Q: What surface of the target does the binder cover?

A: It covers strands, nearby loops and a helical face of a DUF1902 domain-containing protein from Phyllobacteriaceae. All structures and binding effects here are computed, not measured.

Q: The target sequence is: MKIVVEAFWDDEAAVWVASDRDQRGVVTEAETIEELQKKLALIVPDLMADTDSGPIEIELITRSFQTVAA

The starting binder, a nanobody, is: EVQLVESGGGLVQPGGSLTLSCAASGFGFDPDAFAWYRQAPGKKRELVAGIFSSGITHYMDSVKGRFTISRDNAKNSVYLQMNSLRAEDTAVYYCATLLNVGGPRGSPYYELLWGQGTLVTVSS

Backbone model:
Amino acid sequence: MKIVVEAFWDDEAAVWVASDRDQRGVVTEAETIEELQKKLALIVPDLMADTDSGPIEIELITRSFQTVAA
Amino acid sequence: EVQLVESGGGLVQPGGSLTLSCAASGFGFDPDAFAWYRQAPGKKRELVAGIFSSGITHYMDSVKGRFTISRDNAKNSVYLQMNSLRAEDTAVYYCATLLNVGGPRGSPYYELLWGQGTLVTVSS
């Protein structure tokens, strides 16, 4: 089973805000992508518990921008 | 111990309104996004609405324009204002968040915390 999670950086709260595009009900946030992945690993299996399809693959899609001085 | 306690459910006529409350008890609660889920008999639990720490909100399509999620940081409480209720909204509504309970070595340890649920019945 695969779930697609999109995350974006919220400048005001200084966190990555995450939700899924598959209407599975993923809603969480974290200060780092690593922490976000730890949270998703707990949330996604719990939300998918009624779907007995074996291992779950989480595709995490993020965008980030960096400006550098020349 | 930290607990989520939902309240505000009940019997209401179609087109009516209810306000659900979710109060988090316990000092030192480390906030994450809060979400309301619902589960109707014979159906799987589904997201209704979520609210992030910044106040950004997320709704399932079928409730947009009818439901409003909000939070009161001073009271550690989350609310779901439900308007224009329909029979299809009949379900047990659950509040959930991710709680940092602290691990043995001081590392963050997360647990997904659910409330007990509050029943909303929309029937004429």

How do they meet?

A: Numbering runs sequentially along each chain, without an antibody scheme. The binder's CDR1 and CDR2 loops lie mainly on the strands, around target V27, T28 and E29. CDR3 meets the helical face, and framework residues extend the interface.

Q: Binder F52 rests on target V17, V27, T28 and E29, and binder L112 on target D46. What is predicted for F52K+L112Y?

A: Decline, and a large one. No reliable binding pose emerges. Putting a charge against the valines may be costly, but the mutations are not tested separately.

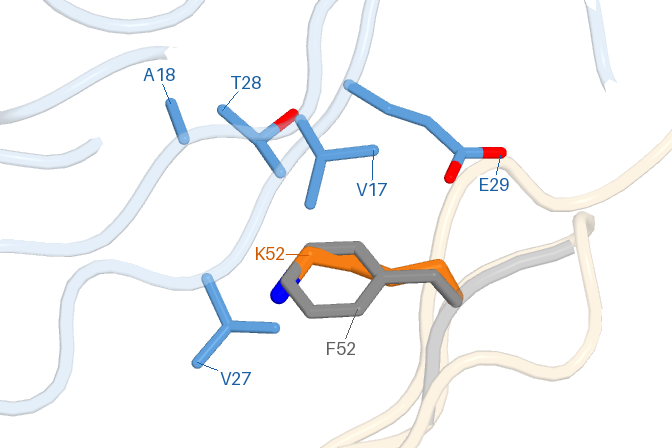
F52K is shown by target V17, A18, V27, T28 and E29, with the old side chain gray, the new one orange and target residues blue. These views use one predicted model apiece and draw its polar contacts as dashes; the discussion ignores those that don't recur across predictions.

Q: Binder H58 only grazes target S19 and V27. Does H58I weaken predicted binding?

A: No, it is predicted to strengthen it, and this becomes the running best. I58 packs against target V27, as binder A35 now does too. A nonpolar side chain probably suits that valine better.

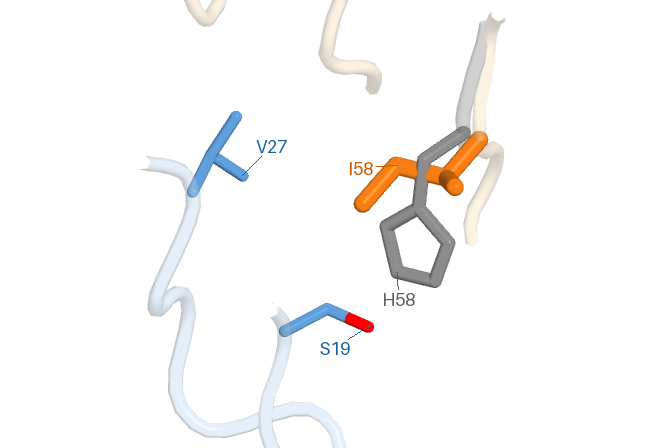
H58I is shown with target S19 and V27.

Q: Binder Y110 hydrogen-bonds to target E35 and lies against E35 and K39. Is Y110F modelled as beneficial, detrimental or neutral?

A: Neutral, so Y110 stays. Phenylalanine keeps the packing without the hydrogen bond, suggesting that the hydroxyl adds little.

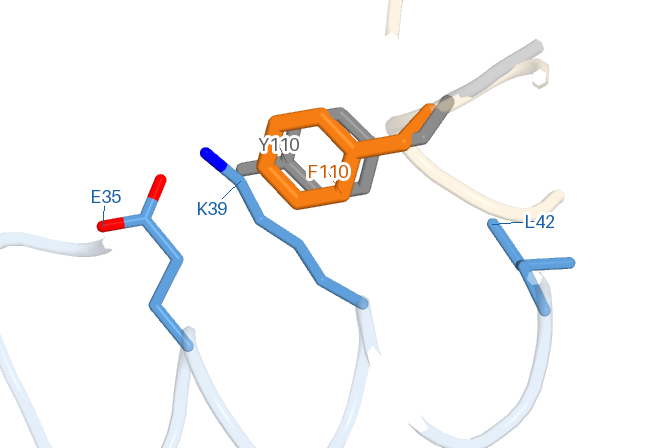
Y110F is shown with target E35, K39 and L42.

Q: Binder F52 now covers target V17, A18, V27 and T28, while binder S53 hydrogen-bonds to target E29 through backbone and side chain. What is the expected consequence of F52S+S53N?

A: A steep decline. The variant cannot be placed on the target with confidence. Losing the ring is a plausible cause, though S53N may contribute.

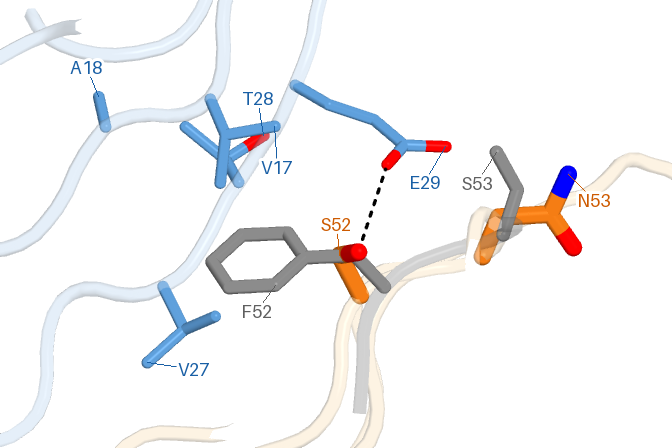
F52S+S53N is shown with target V17, A18, V27, T28 and E29.

Q: Binder D32 hydrogen-bonds to target T28 and the E29 backbone, and forms a salt bridge with K39, though it sits near E29's like charge. Does D32S+F52R, which also replaces the ring on the strands, weaken binding?

A: Yes, severely in the prediction, which finds no dependable pose. Removing both the salt bridge and the ring may explain this, but their shares are unknown.

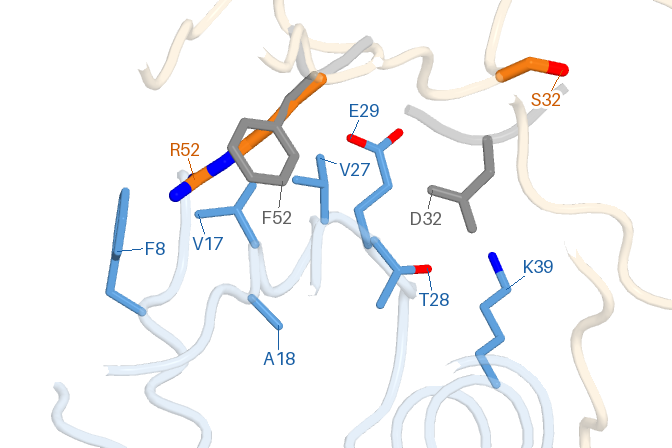
D32S+F52R is laid onto the earlier design's pose, with target F8, V17, A18, V27, T28, E29 and K39.

Q: Binder S54 hydrogen-bonds to target D10, and binder Y110 meets target E35 and K39. Which label fits S54Y+Y110Q?

A: Strongly detrimental, as modelled. Y54 touches target A13, and Q110 keeps only target K39. Both hydrogen bonds and some helix packing disappear, so either mutation could be responsible.

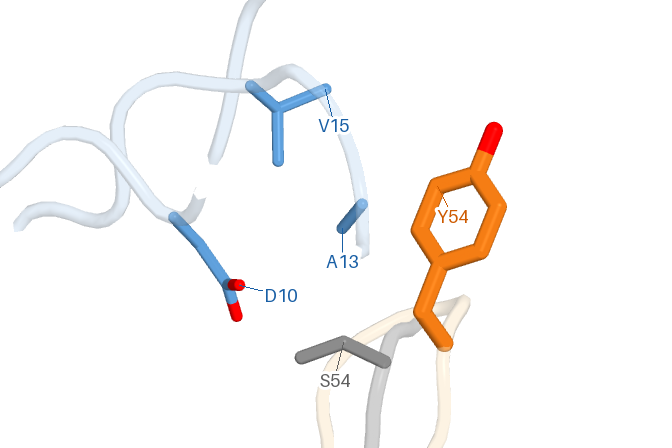
S54Y is shown with target D10, A13 and V15.

Q: Binder F34 hardly reaches target V27, while binder F52 covers the strands. What is the predicted effect of F34L+F52V?

A: Decline. L34 makes no lasting contact, V52 retains only target V17, and binder A35 loses target V27. Valine may be too small, although F34L complicates that reading.

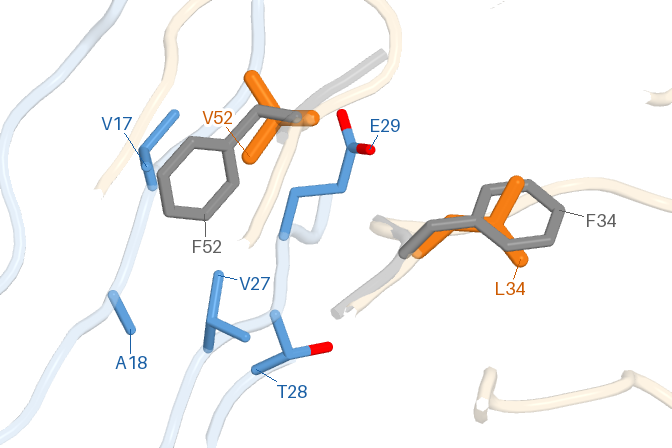
F34L+F52V is shown with target V17, A18, V27, T28 and E29.

Q: Does F52M alone, replacing the ring on target V17, A18, V27 and T28, weaken binding?

A: Yes, it is predicted to. M52 touches target V17, V27 and E29, while binder D32 and A33 lose some strand contacts. A flexible chain seems to support this patch less well than a ring.

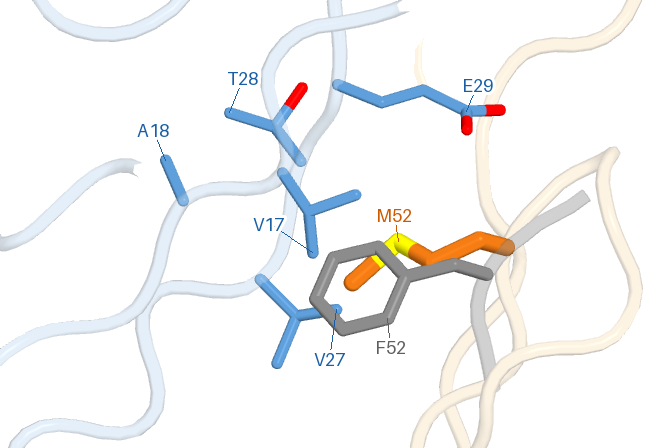
F52M is shown with target V17, A18, V27, T28 and E29.

Q: How would you label F52L, at that same patch?

A: Detrimental in the prediction. L52 reaches only target V17 and E29, and binder D32 and A33 suffer the same losses. Being hydrophobic is apparently not enough here.

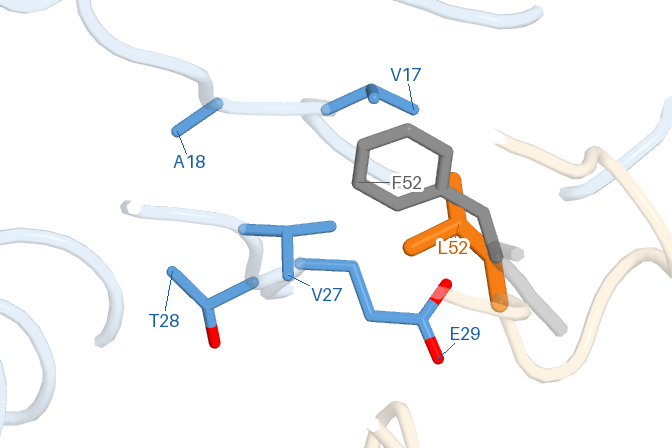
F52L is shown with target V17, A18, V27, T28 and E29.

Q: Binder A35 sits against target V27. What is the computed consequence of A35L?

A: A large decline. Leucine only brushes V27. Binder S54 gains hydrogen bonds to target E29 and binder I56 meets target A13, but binder D32 loses its hydrogen bonds to the strand. The extra bulk probably shifts the binder.

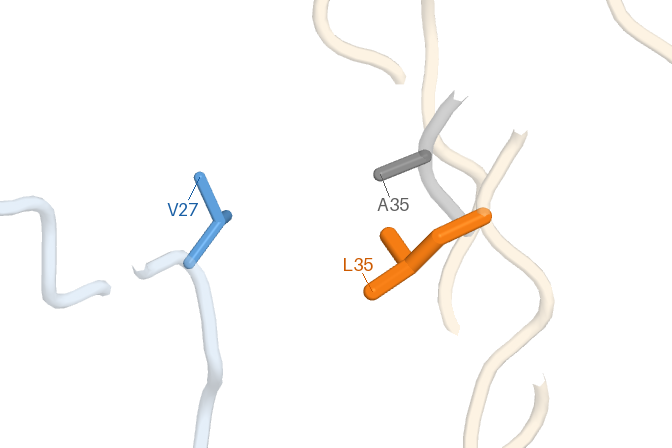
A35L is shown with target V27.

Q: Binder L98 contacts target K39 and I43, and binder F52 lies on the strands. Does F52Y+L98V weaken binding?

A: No, predicted binding strengthens, and both mutations join H58I in the running best. Y52 keeps the ring's contacts and adds a hydrogen bond to the target A18 backbone, while V98 keeps leucine's partners. Binder Y110, L112 and W114 gain packing on target K38, I43 and D46 respectively, though binder D32 loses some strand contacts. The hydroxyl may help, as may a closer fit on the helix, but neither mutation is isolated.

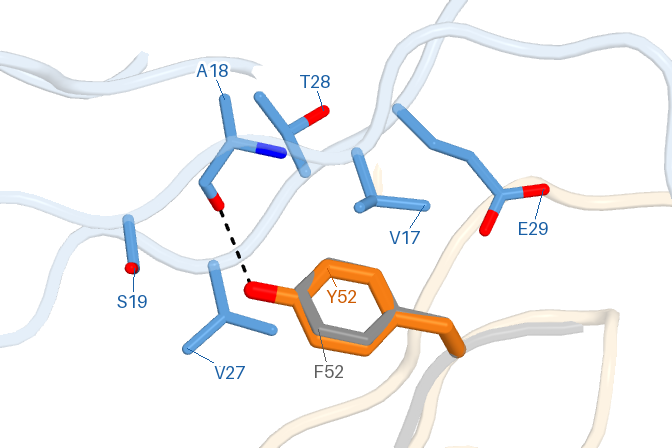
F52Y is shown with target V17, A18, S19, V27, T28 and E29.

Q: Binder Y110 now spans target E35, K38 and K39, still hydrogen-bonding to E35. Which label does Y110F earn here?

A: Neutral again by prediction, and it is not kept. F110 retains that packing, so the ring seems to be what matters.

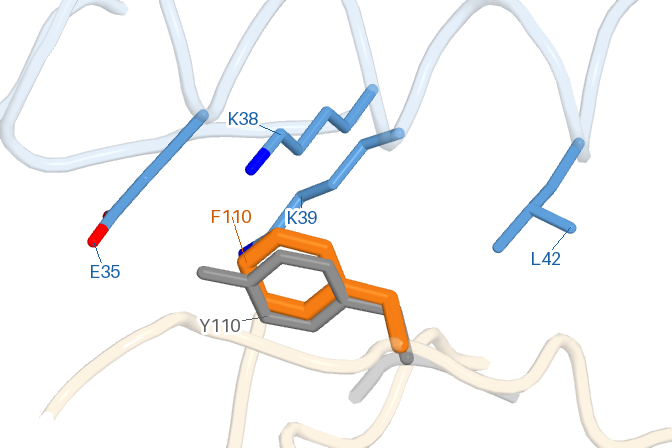
Y110F is shown with target E35, K38, K39 and L42.

Q: Binder F34 still just skims target V27. What effect is expected from F34L alone?

A: Essentially none, so F34 stays. L34 is equally marginal, while binder Y52 gains target E29 and binder Y110 loses its hydrogen bond. This suggests that F52V drove the earlier paired decline, though the background differs.

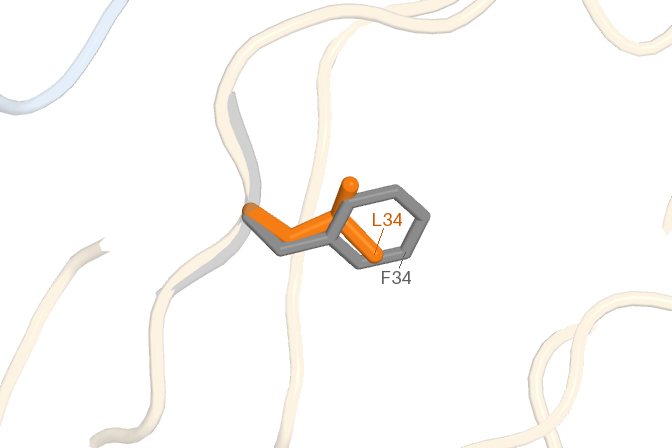
F34L is shown, with no target residue close enough to draw.

Q: Binder D32 bonds to target T28 and K39, and binder S53 to target E29. Does D32N+S53Y weaken binding?

A: No, predicted binding looks unaffected, and the running best stands. N32 loses its bonds, but Y53 keeps the backbone hydrogen bond to target E29. Binder A33 gains another to that residue, binder Y52 packs against it, and binder P31 reaches target V15, perhaps compensating.

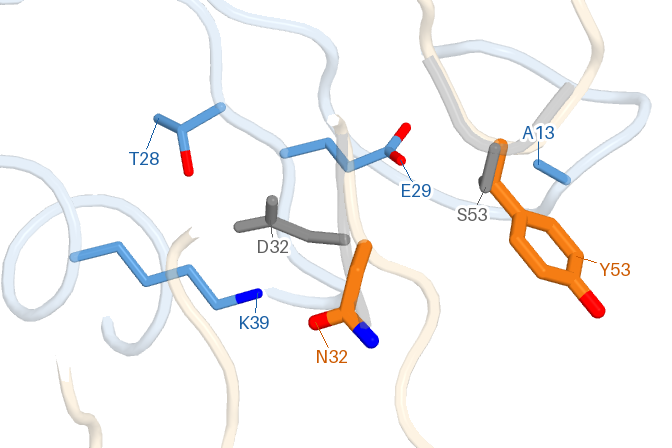
D32N+S53Y is shown with target A13, T28, E29 and K39.

Q: Binder A33 nestles against target V27 and T28, and binder Y110 against the helix. Is A33S+Y110F beneficial, detrimental or neutral?

A: Neutral as computed, and neither is carried forward. S33 touches target E29 instead, and F110 preserves the helix packing. Serine is probably small enough to fit.

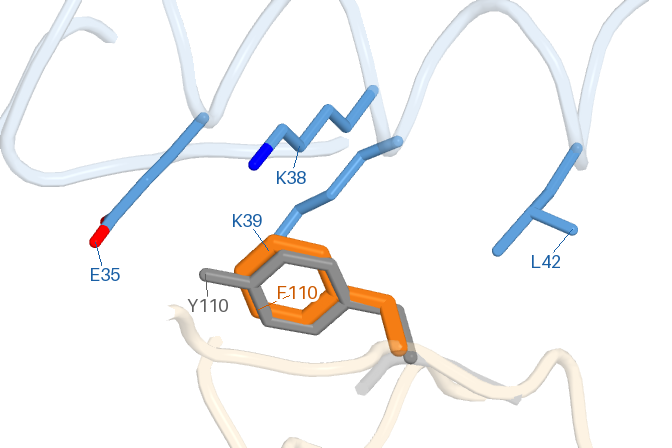
Y110F is shown with target E35, K38, K39 and L42.

Q: Binder I56 scarcely meets target F8 and D10, and binder G103 has no stable contact. What is predicted for I56R+G103P?

A: Improvement, and both enter the running best. R56 lies against target F8 and forms a salt bridge with D10, which loses its hydrogen bond to binder S54. Binder Y52 trades packing on target A18 for E29. The charge pairing is a plausible reason, but P103, though still without steady contact, could help by stiffening CDR3.

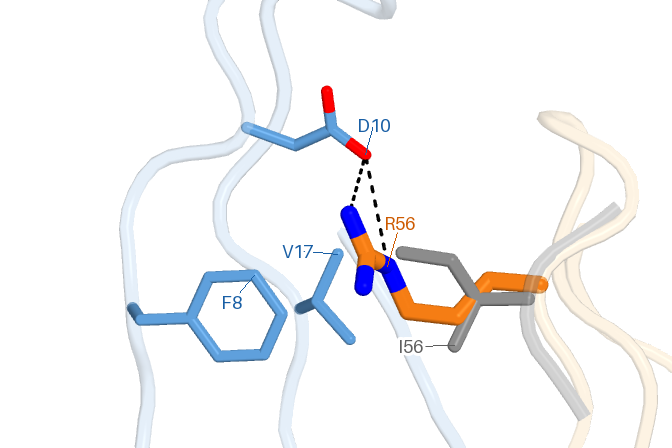
I56R is shown with target F8, D10 and V17.

Q: Binder A33 and Y52 both touch target V27, T28 and E29, and the tyrosine also meets target V17 and the A18 backbone. Does A33N+Y52H weaken binding?

A: Yes, predicted binding falls sharply. N33 hydrogen-bonds to the target V27 backbone and H52 to target E29, but both pack less, and the bond to target A18 disappears. The new polar contacts apparently cannot replace the close fit.

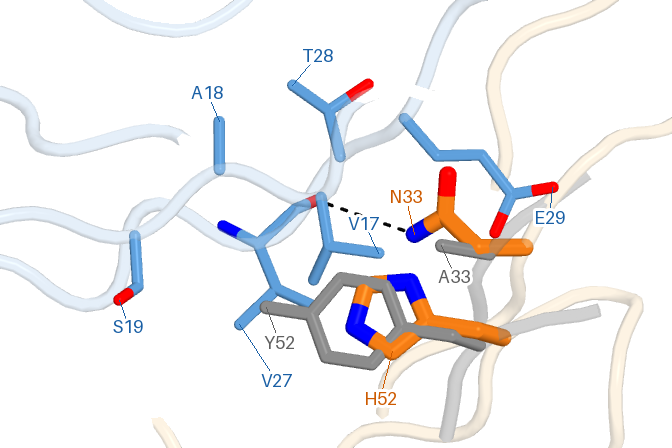
A33N+Y52H is shown with target V17, A18, S19, V27, T28 and E29.

Q: With binder A33 on that strand and binder Y110 on target E35, K38 and K39, which label suits A33H+Y110E?

A: Highly detrimental, as modelled. H33 hydrogen-bonds to the backbone of target V27, which loses contact with binder A35. E110 packs only against target K39 and brings its negative charge near E35. Crowding and repulsion may both contribute.

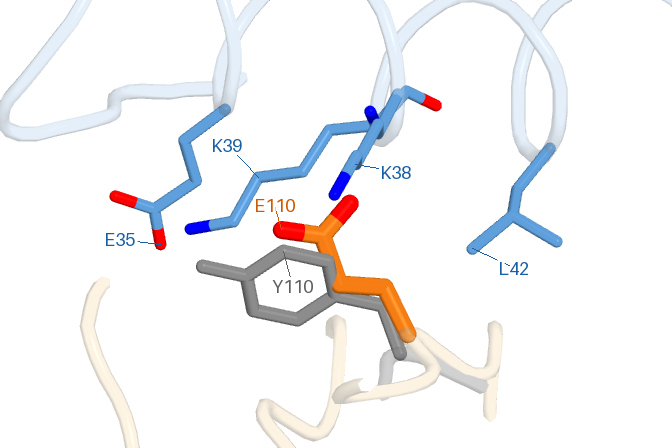
Y110E is shown with target E35, K38, K39 and L42.

Q: Binder G28 has no persistent target contact. What consequence is predicted for G28T?

A: None to speak of, so it is not kept. Threonine also finds no steady partner, probably because the position lies outside the interface.

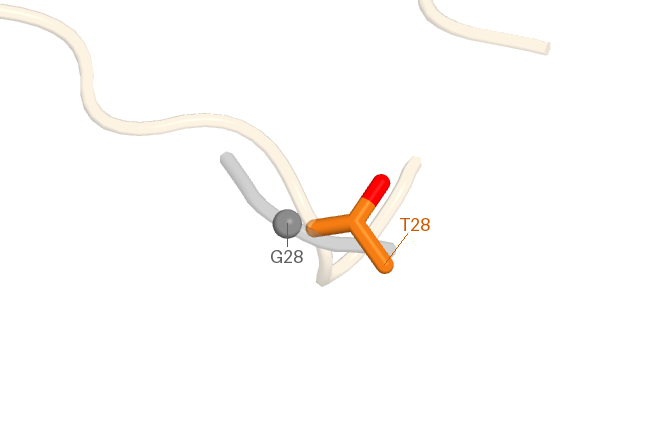
G28T is shown, with no target residue near enough to draw.

Q: Which design is best overall?

A: The one carrying H58I+F52Y+L98V+I56R+G103P. It is predicted to bind far better than the start, with a confidently modelled interface.

Its sequence is: EVQLVESGGGLVQPGGSLTLSCAASGFGFDPDAFAWYRQAPGKKRELVAGIYSSGRTIYMDSVKGRFTISRDNAKNSVYLQMNSLRAEDTAVYYCATVLNVGPPRGSPYYELLWGQGTLVTVSS

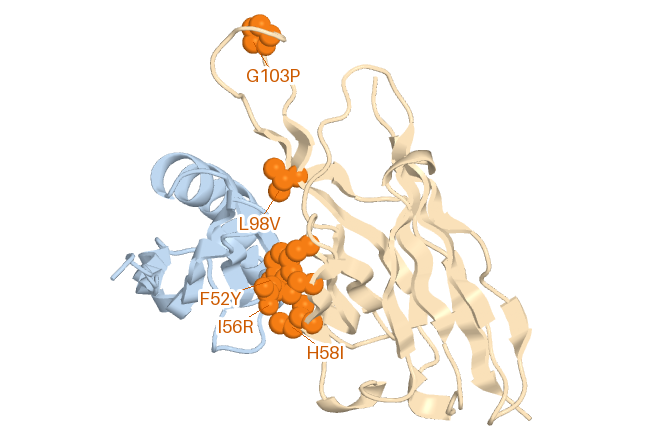
The final complex is shown with the target pale blue, the binder pale orange and side chains that differ from the start as orange spheres.

Q: What does this target want from a binder?

A: On the strands, the predictions favor phenylalanine or tyrosine at binder position 52, with small residues at 33 and 35. They also favor isoleucine at 58, although its packing on target V27 does not persist in the final design. Binder R56 opposite target D10 and binder V98 on the helix look suitable, but each arrives with another mutation.

Along target E35, K38 and K39, the predictions favor an aromatic ring at binder position 110, with or without a hydroxyl. Binder Y37, L47 and W114 supply framework contacts whose importance is untested.

They argue against bulk at binder 35 and against methionine or leucine at 52. Paired mutations also caution against small residues, charged residues or histidine at 52, larger residues at 33, and glutamine or glutamate at 110.